Client: How does a binder grip a mostly helical surface where acidic and basic side chains mingle and hydrophobic footholds are scarce? My target is barrier-to-autointegration factor from Aquatica leii.

Target sequence: MQARRNISDEPMEDKPTNALPGIGDILSKRMKEQGFEKASQIYGQFLVLNRDYVRFENWMRENFEADRNNATKCYDALDLYFRNFGQK

Starting nanobody: QVQLVESGGGLAKPGGSLRLSCVATGTVSSLDAMGWYRQAPGKDRELVAEINSDGKKHYADSVKGRFTISRDDAKNAVYLQMSDLKSEDTAVYYCNIFNPGEDDDDDDYDEYWGQGTRVTVSS

Co-folded model of the target and the binder:
Amino acid sequence: MQARRNISDEPMEDKPTNALPGIGDILSKRMKEQGFEKASQIYGQFLVLNRDYVRFENWMRENFEADRNNATKCYDALDLYFRNFGQK
Amino acid sequence: QVQLVESGGGLAKPGGSLRLSCVATGTVSSLDAMGWYRQAPGKDRELVAEINSDGKKHYADSVKGRFTISRDDAKNAVYLQMSDLKSEDTAVYYCNIFNPGEDDDDDDYDEYWGQGTRVTVSS
């Protein structure tokens, strides 16, 4: 199940960042270079940013050169994950 | 080929208003998020407001209650109504439109930028 893109239905703790929708291999590499190797770390930052779309998009762009499409797909998946698991 | 043309920038006094317009030329599909970014001198470009294809809107904290984004898909246009302008709103404002990437290519995405319209707020 490591490669499955529907991460909102299962715990993510050990999955790599490119298991998140919107994060491909190039973006995952940039994230690793900045110390973000696991999807759970991206989710943690999403929570730190108070699940705010604009804050998340700006963080993704500033840190990883993500485009708006990357950020939107990733945000929507994390938001659904939050609703399904209620993690903080 | 998509080109974005912004207009409506200029000089304003604090508390004033401006309305930015952005018109896309070229083939427009059933996409996508449209937005306004801004870049003040010496700062990174930041997303100020976005409106997605279903009409949901999101704003930066610094502009909530003062700025309103809207879109007119028939004209391929996006607008930013700016009210209660402050000196910290001084920046070049850029229109942005996204087309989503295809599911087979993690790096297959399109993003279009205008050339920018300058907004200066000073007393």

Consultant: It has to pair charges well enough to repay the water it displaces. Every structure and effect on binding here is computed, not measured. Numbering runs sequentially along each chain, without an antibody scheme.

At the start, nanobody framework residue L47 lies against the target's Y53, V54 and E57, and Y37 hydrogen-bonds to target E57 and R61. The nanobody's E50, N96 and F98 surround target R68.

Client: What comes of M to Q at position 34 with D to I at position 107?

Consultant: Predicted binding is reduced. In CDR1, Q34 makes a backbone hydrogen bond to target R68, which methionine only grazes. In CDR3, I107 finds target I26, where aspartate has no steady partner. However, nanobody K64 loses its salt bridge to target D52. Neither mutation can be blamed alone, and the starting design remains the incumbent, the best so far.

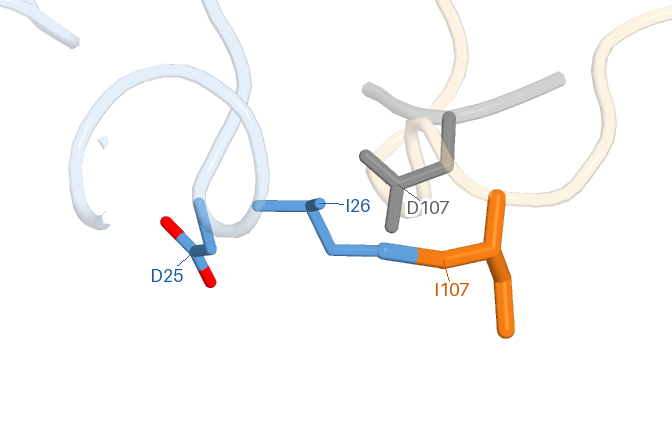
D to I at position 107 near target D25 and I26, with the old side chain gray, the new orange and target residues blue. Only one of the repeated predictions is pictured each time, with dashes for its possible hydrogen bonds; the text counts only contacts that most of the models share.

Client: And D to S at position 106?

Consultant: The modelled interface is essentially unchanged. This CDR3 aspartate has no steady contact, and serine merely brushes target N69 and N70. The incumbent stays.

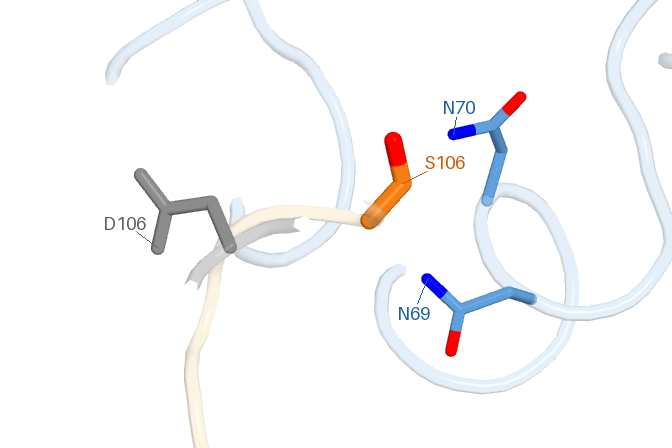
D to S at position 106 near target N69 and N70, with the old binder overlaid on the new pose.

Client: What about F to Y at position 98?

Consultant: Predicted binding is improved. The CDR3 ring still rests on target R68 and N69, but now also reaches T72 and hydrogen-bonds to N69. A ring with a polar tip plausibly suits this polar stretch of helix. Y98 is carried forward.

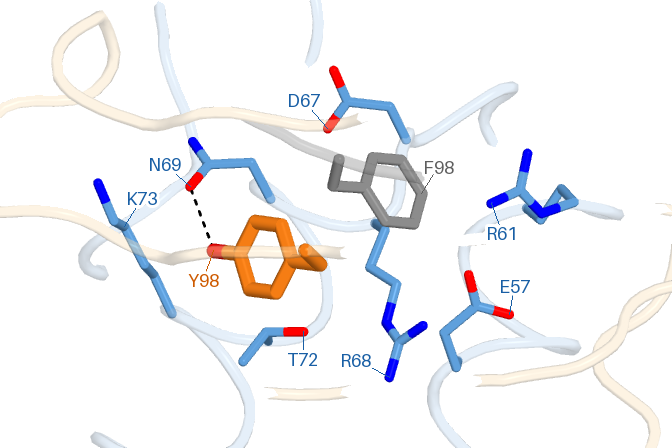
F to Y at position 98, with target residues including R68, N69 and T72.

Client: How does G to D at position 35 fare?

Consultant: The modelled interface deteriorates. Glycine in CDR1 hardly meets target R68, while aspartate forms a salt bridge with it. That gain doesn't explain the result; perhaps a side chain here crowds an already surrounded arginine. G35 stays.

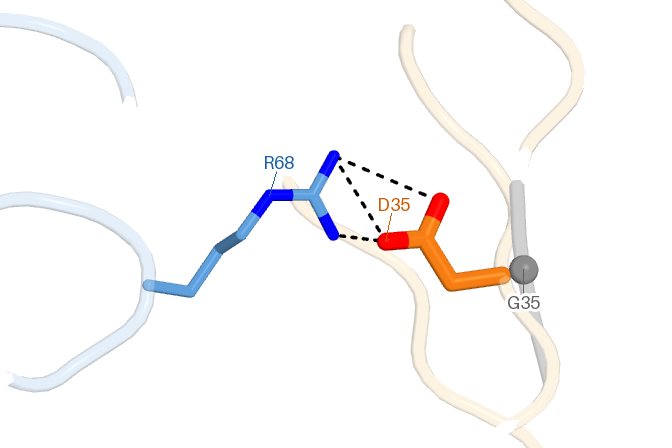
G to D at position 35, beside target R68.

Client: This step pairs D to N at position 32 with N to R at position 52.

Consultant: Together they improve predicted binding. Position 32, in CDR1, has no steady contact either way. In CDR2, the previously unengaged position 52 now forms a salt bridge with target D76, and nanobody Y37 gains contacts with target R61. Arginine's reach and charge offer a likely explanation, though its effect isn't isolated. Both mutations join the incumbent.

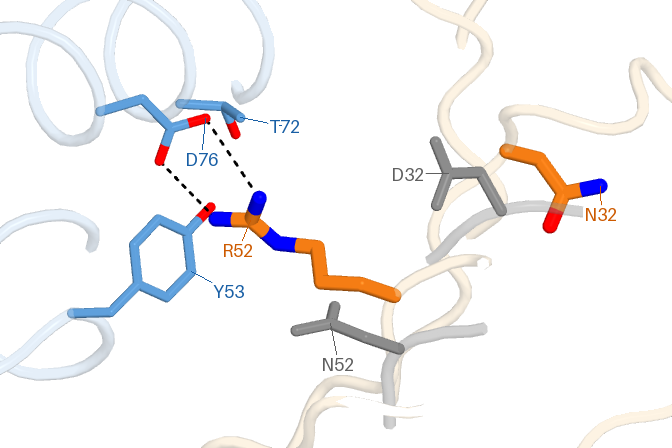
N to R at position 52 and D to N at position 32, with target Y53, T72 and D76.

Client: What does Y to W at position 59 do?

Consultant: It reduces predicted binding. This CDR2 tyrosine skims target D52 and V54, and tryptophan skims only V54. The extra bulk apparently buys no packing, and Y59 is retained.

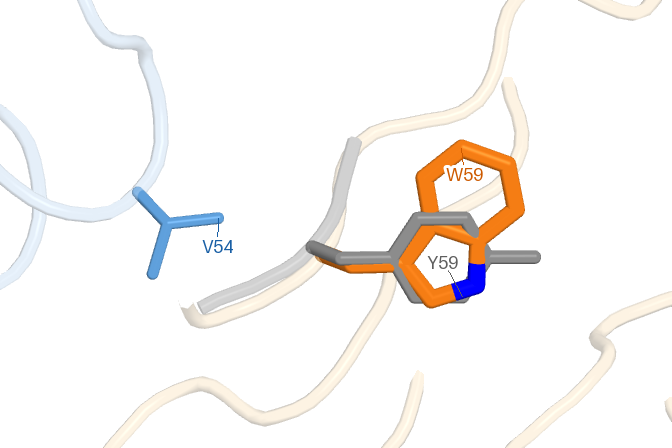
Y to W at position 59, near target V54.

Client: And D to S at position 106, on the present incumbent?

Consultant: Predicted binding holds level. Here D106 lies against target G22 and makes a backbone hydrogen bond to N69. Serine trades those for a backbone bond to target K73, seemingly an even exchange. It isn't adopted.

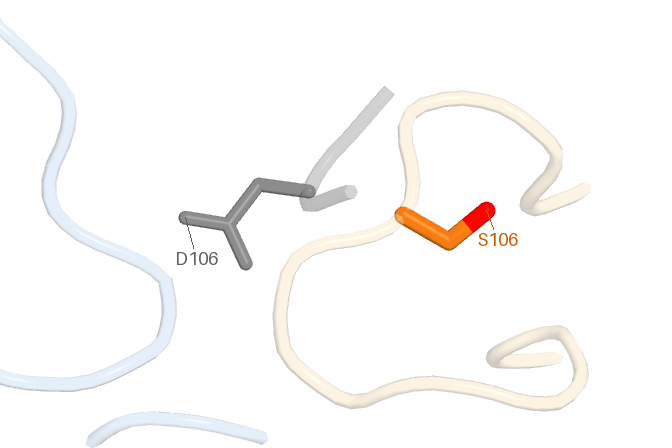
D to S at position 106, with the old binder overlaid on the new pose and no target residue close enough to draw.

Client: What about D to N at position 106?

Consultant: The modelled interface is about the same. Asparagine keeps both of aspartate's contacts and hydrogen-bonds to target G22's backbone, while nanobody P100 gains a backbone bond to target K73. The negative charge looks dispensable, but D106 remains.

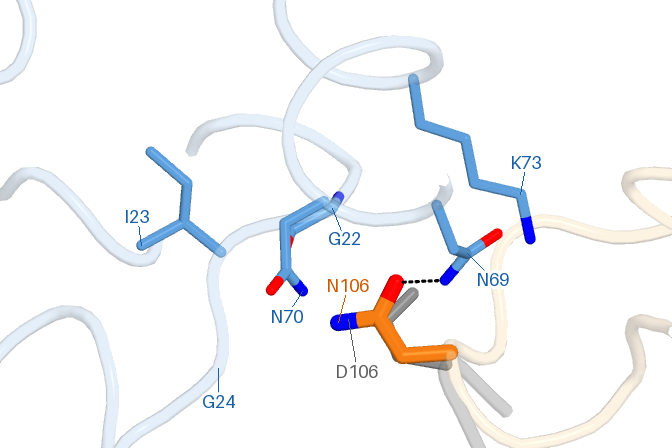
D to N at position 106, with target residues including G22, N69 and K73.

Client: What follows from Y to Q at position 98?

Consultant: Predicted binding is reduced. Glutamine still touches target R68 and N69 and hydrogen-bonds to their backbone, but misses T72, and nanobody Y109 stops packing against target N69. I infer that hydrogen bonds cannot replace the ring's broad face. Y98 stays.

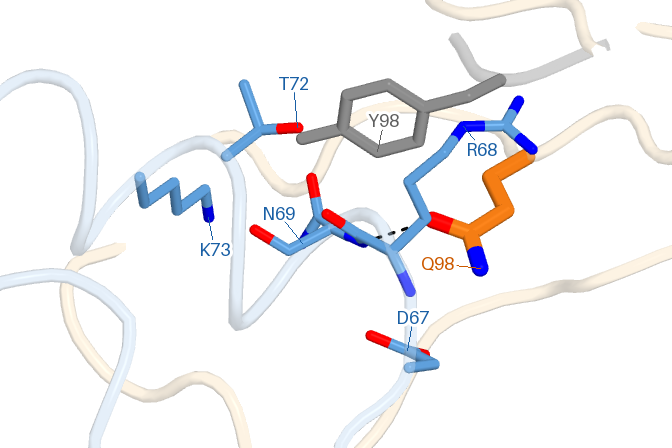
Y to Q at position 98, with target residues including R68, N69 and T72.

Client: And D to W at position 103?

Consultant: The modelled interface deteriorates sharply. This CDR3 aspartate only grazes target K73, and the tryptophan variant has no reliable pose, so contacts cannot tell us why. The mutation is dropped.

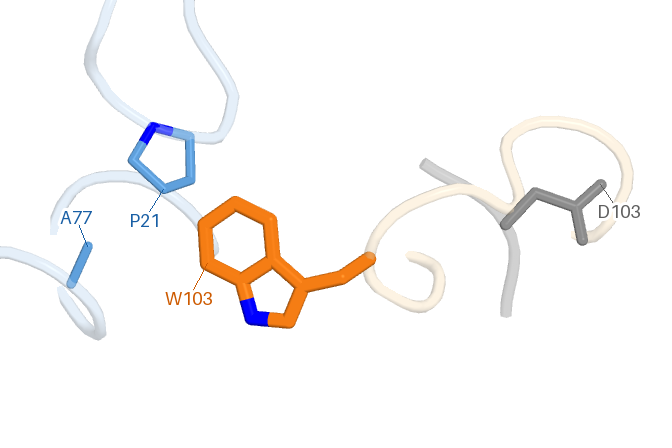
D to W at position 103 near target P21 and A77, with the variant overlaid on the earlier design's pose.

Client: How about H to V at position 58 with D to Q at position 106?

Consultant: Predicted binding is greatly reduced. In CDR2, valine keeps histidine's contact with target Y53 and adds V54. But Q106 loses hold of target G22 and N69, and nanobody Y37 loses its hydrogen bond to target R61. Either mutation could be responsible, and neither is kept.

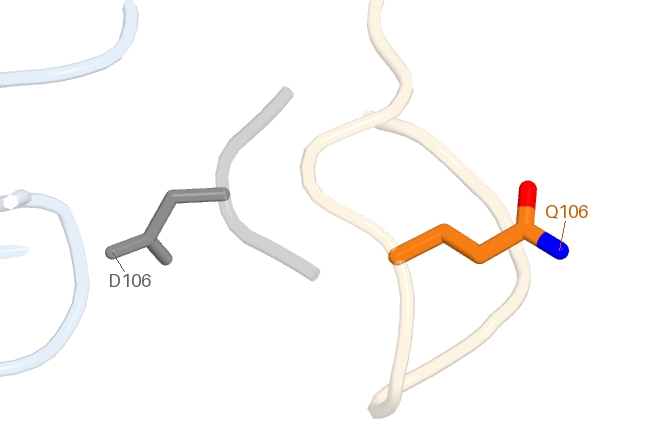
D to Q at position 106, with the old binder overlaid on the new pose and no target residue close enough to draw.

Client: Take R to H at position 52 with Y to H at position 109.

Consultant: The modelled interface deteriorates. The shorter, largely neutral H52 gives up the salt bridge to target D76 and just brushes T72. In CDR3, H109 loses tyrosine's hydrogen bond to target D67 and its packing on N69. The pose shifts, and new bonds elsewhere apparently fail to compensate. The two effects can't be separated, and the incumbent stands.

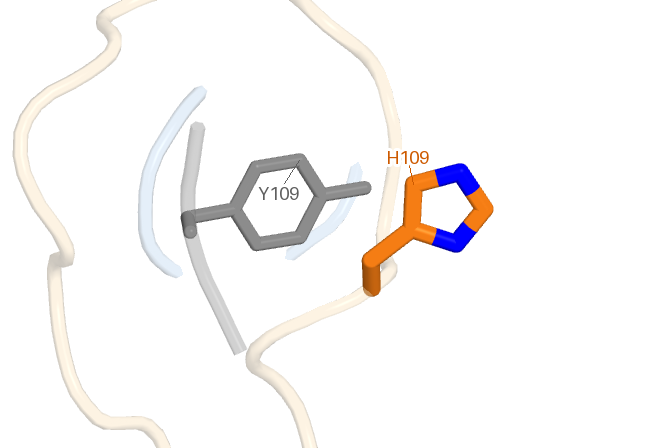
Y to H at position 109, with the old binder overlaid on the new pose and no target residue close enough to draw.

Client: What of H to F at position 58 with Y to F at position 98?

Consultant: Predicted binding is effectively unchanged. F58 adds target Y75 to the Y53 contact, while F98 keeps tyrosine's packing without the hydrogen bond to target N69. Nanobody Y37 swaps target E57 and R61 for R68. Gains may be offsetting losses, so this doesn't show that the hydroxyl is expendable. The pair isn't adopted.

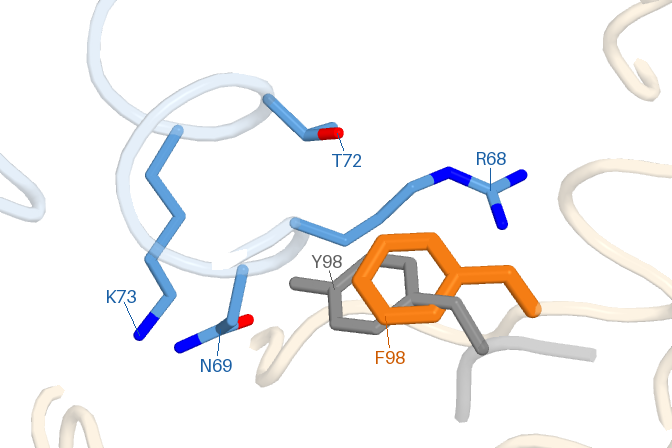
Y to F at position 98, with target R68, N69, T72 and K73.

Client: What happens with G to Q at position 35?

Consultant: There is a large reduction in predicted binding. Unlike glycine, glutamine packs against target R68 and hydrogen-bonds to it, but nanobody Y37 loses its bonds to target E57 and R61. Together with the aspartate result, this suggests little room for a side chain. Glycine is kept.

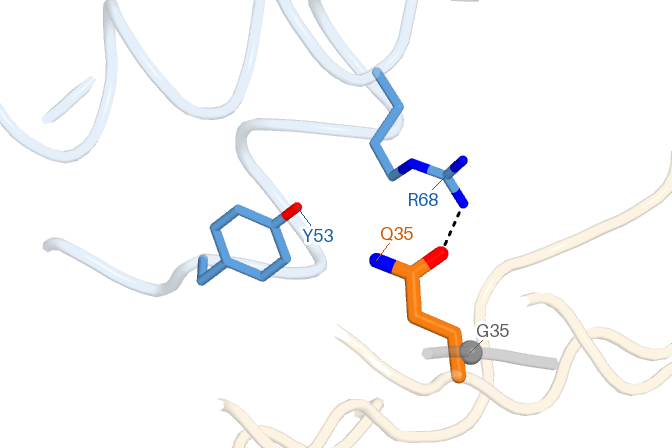
G to Q at position 35, with target Y53 and R68.

Client: And E to F at position 111?

Consultant: The modelled interface deteriorates severely. This CDR3 glutamate sits near the like-charged target D67; phenylalanine removes that repulsion and lies against R68. Yet nanobody Y98 loses its N69 hydrogen bond and T72 contact, and Y37 its bond to R61. The ring probably disturbs those established contacts, so E111 stays.

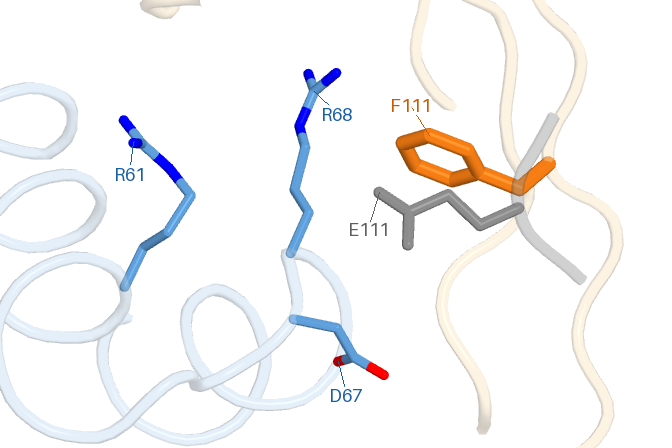
E to F at position 111, with target R61, D67 and R68.

Client: What does V to L at position 28 bring?

Consultant: Predicted binding is improved. Neither side chain at this CDR1 position steadily touches the target, though nanobody D105 gains a backbone hydrogen bond to target K73. Any effect is presumably indirect, and the contacts don't establish the cause. L28 is carried forward.

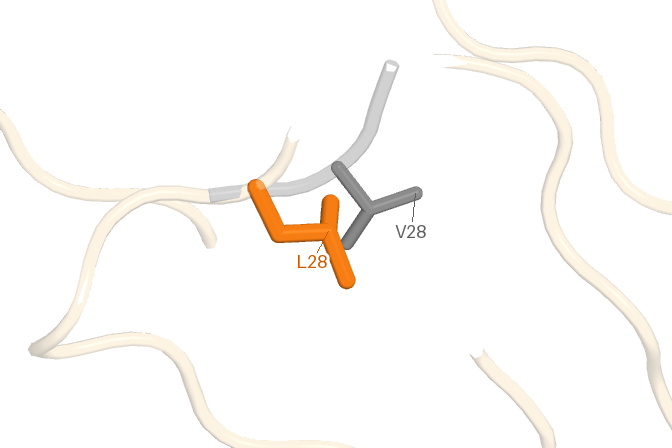
V to L at position 28, with no target residue close enough to draw.

Client: Which design comes out best overall?

Consultant: The one carrying L28, N32, R52 and Y98. Its predicted binding is greatly improved over the start, although confidence in the modelled interface is only moderate.

Final nanobody: QVQLVESGGGLAKPGGSLRLSCVATGTLSSLNAMGWYRQAPGKDRELVAEIRSDGKKHYADSVKGRFTISRDDAKNAVYLQMSDLKSEDTAVYYCNIYNPGEDDDDDDYDEYWGQGTRVTVSS

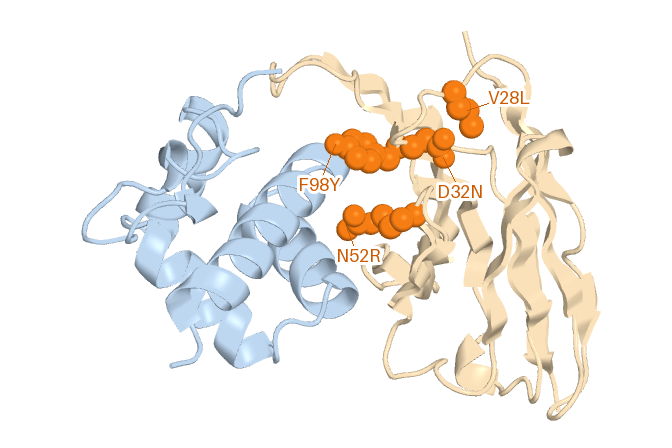
The final complex, with the target pale blue, the binder pale orange and side chains that differ from the start as orange spheres.

Client: So what does this target want?

Consultant: The predictions favor an aromatic ring at nanobody position 98, preferably tyrosine, across target R68, N69 and T72. They favor retaining E50 and N96 as polar partners for target R68, hydrophobic L47 against Y53 and V54, and tyrosines at 37 and 109 bonding to E57, R61 and D67. Salt bridges complete the modelled site: nanobody D61 to target R55, K64 to D52, and R52 to D76. Several of these positions are never varied alone, so their importance is inferred.

Position 106 tolerates small polar residues. The predictions discourage replacing G35 or putting bulkier aromatics at 59, 103 or 111. Above all, they warn against adding contacts to target R68 at the expense of those already around it.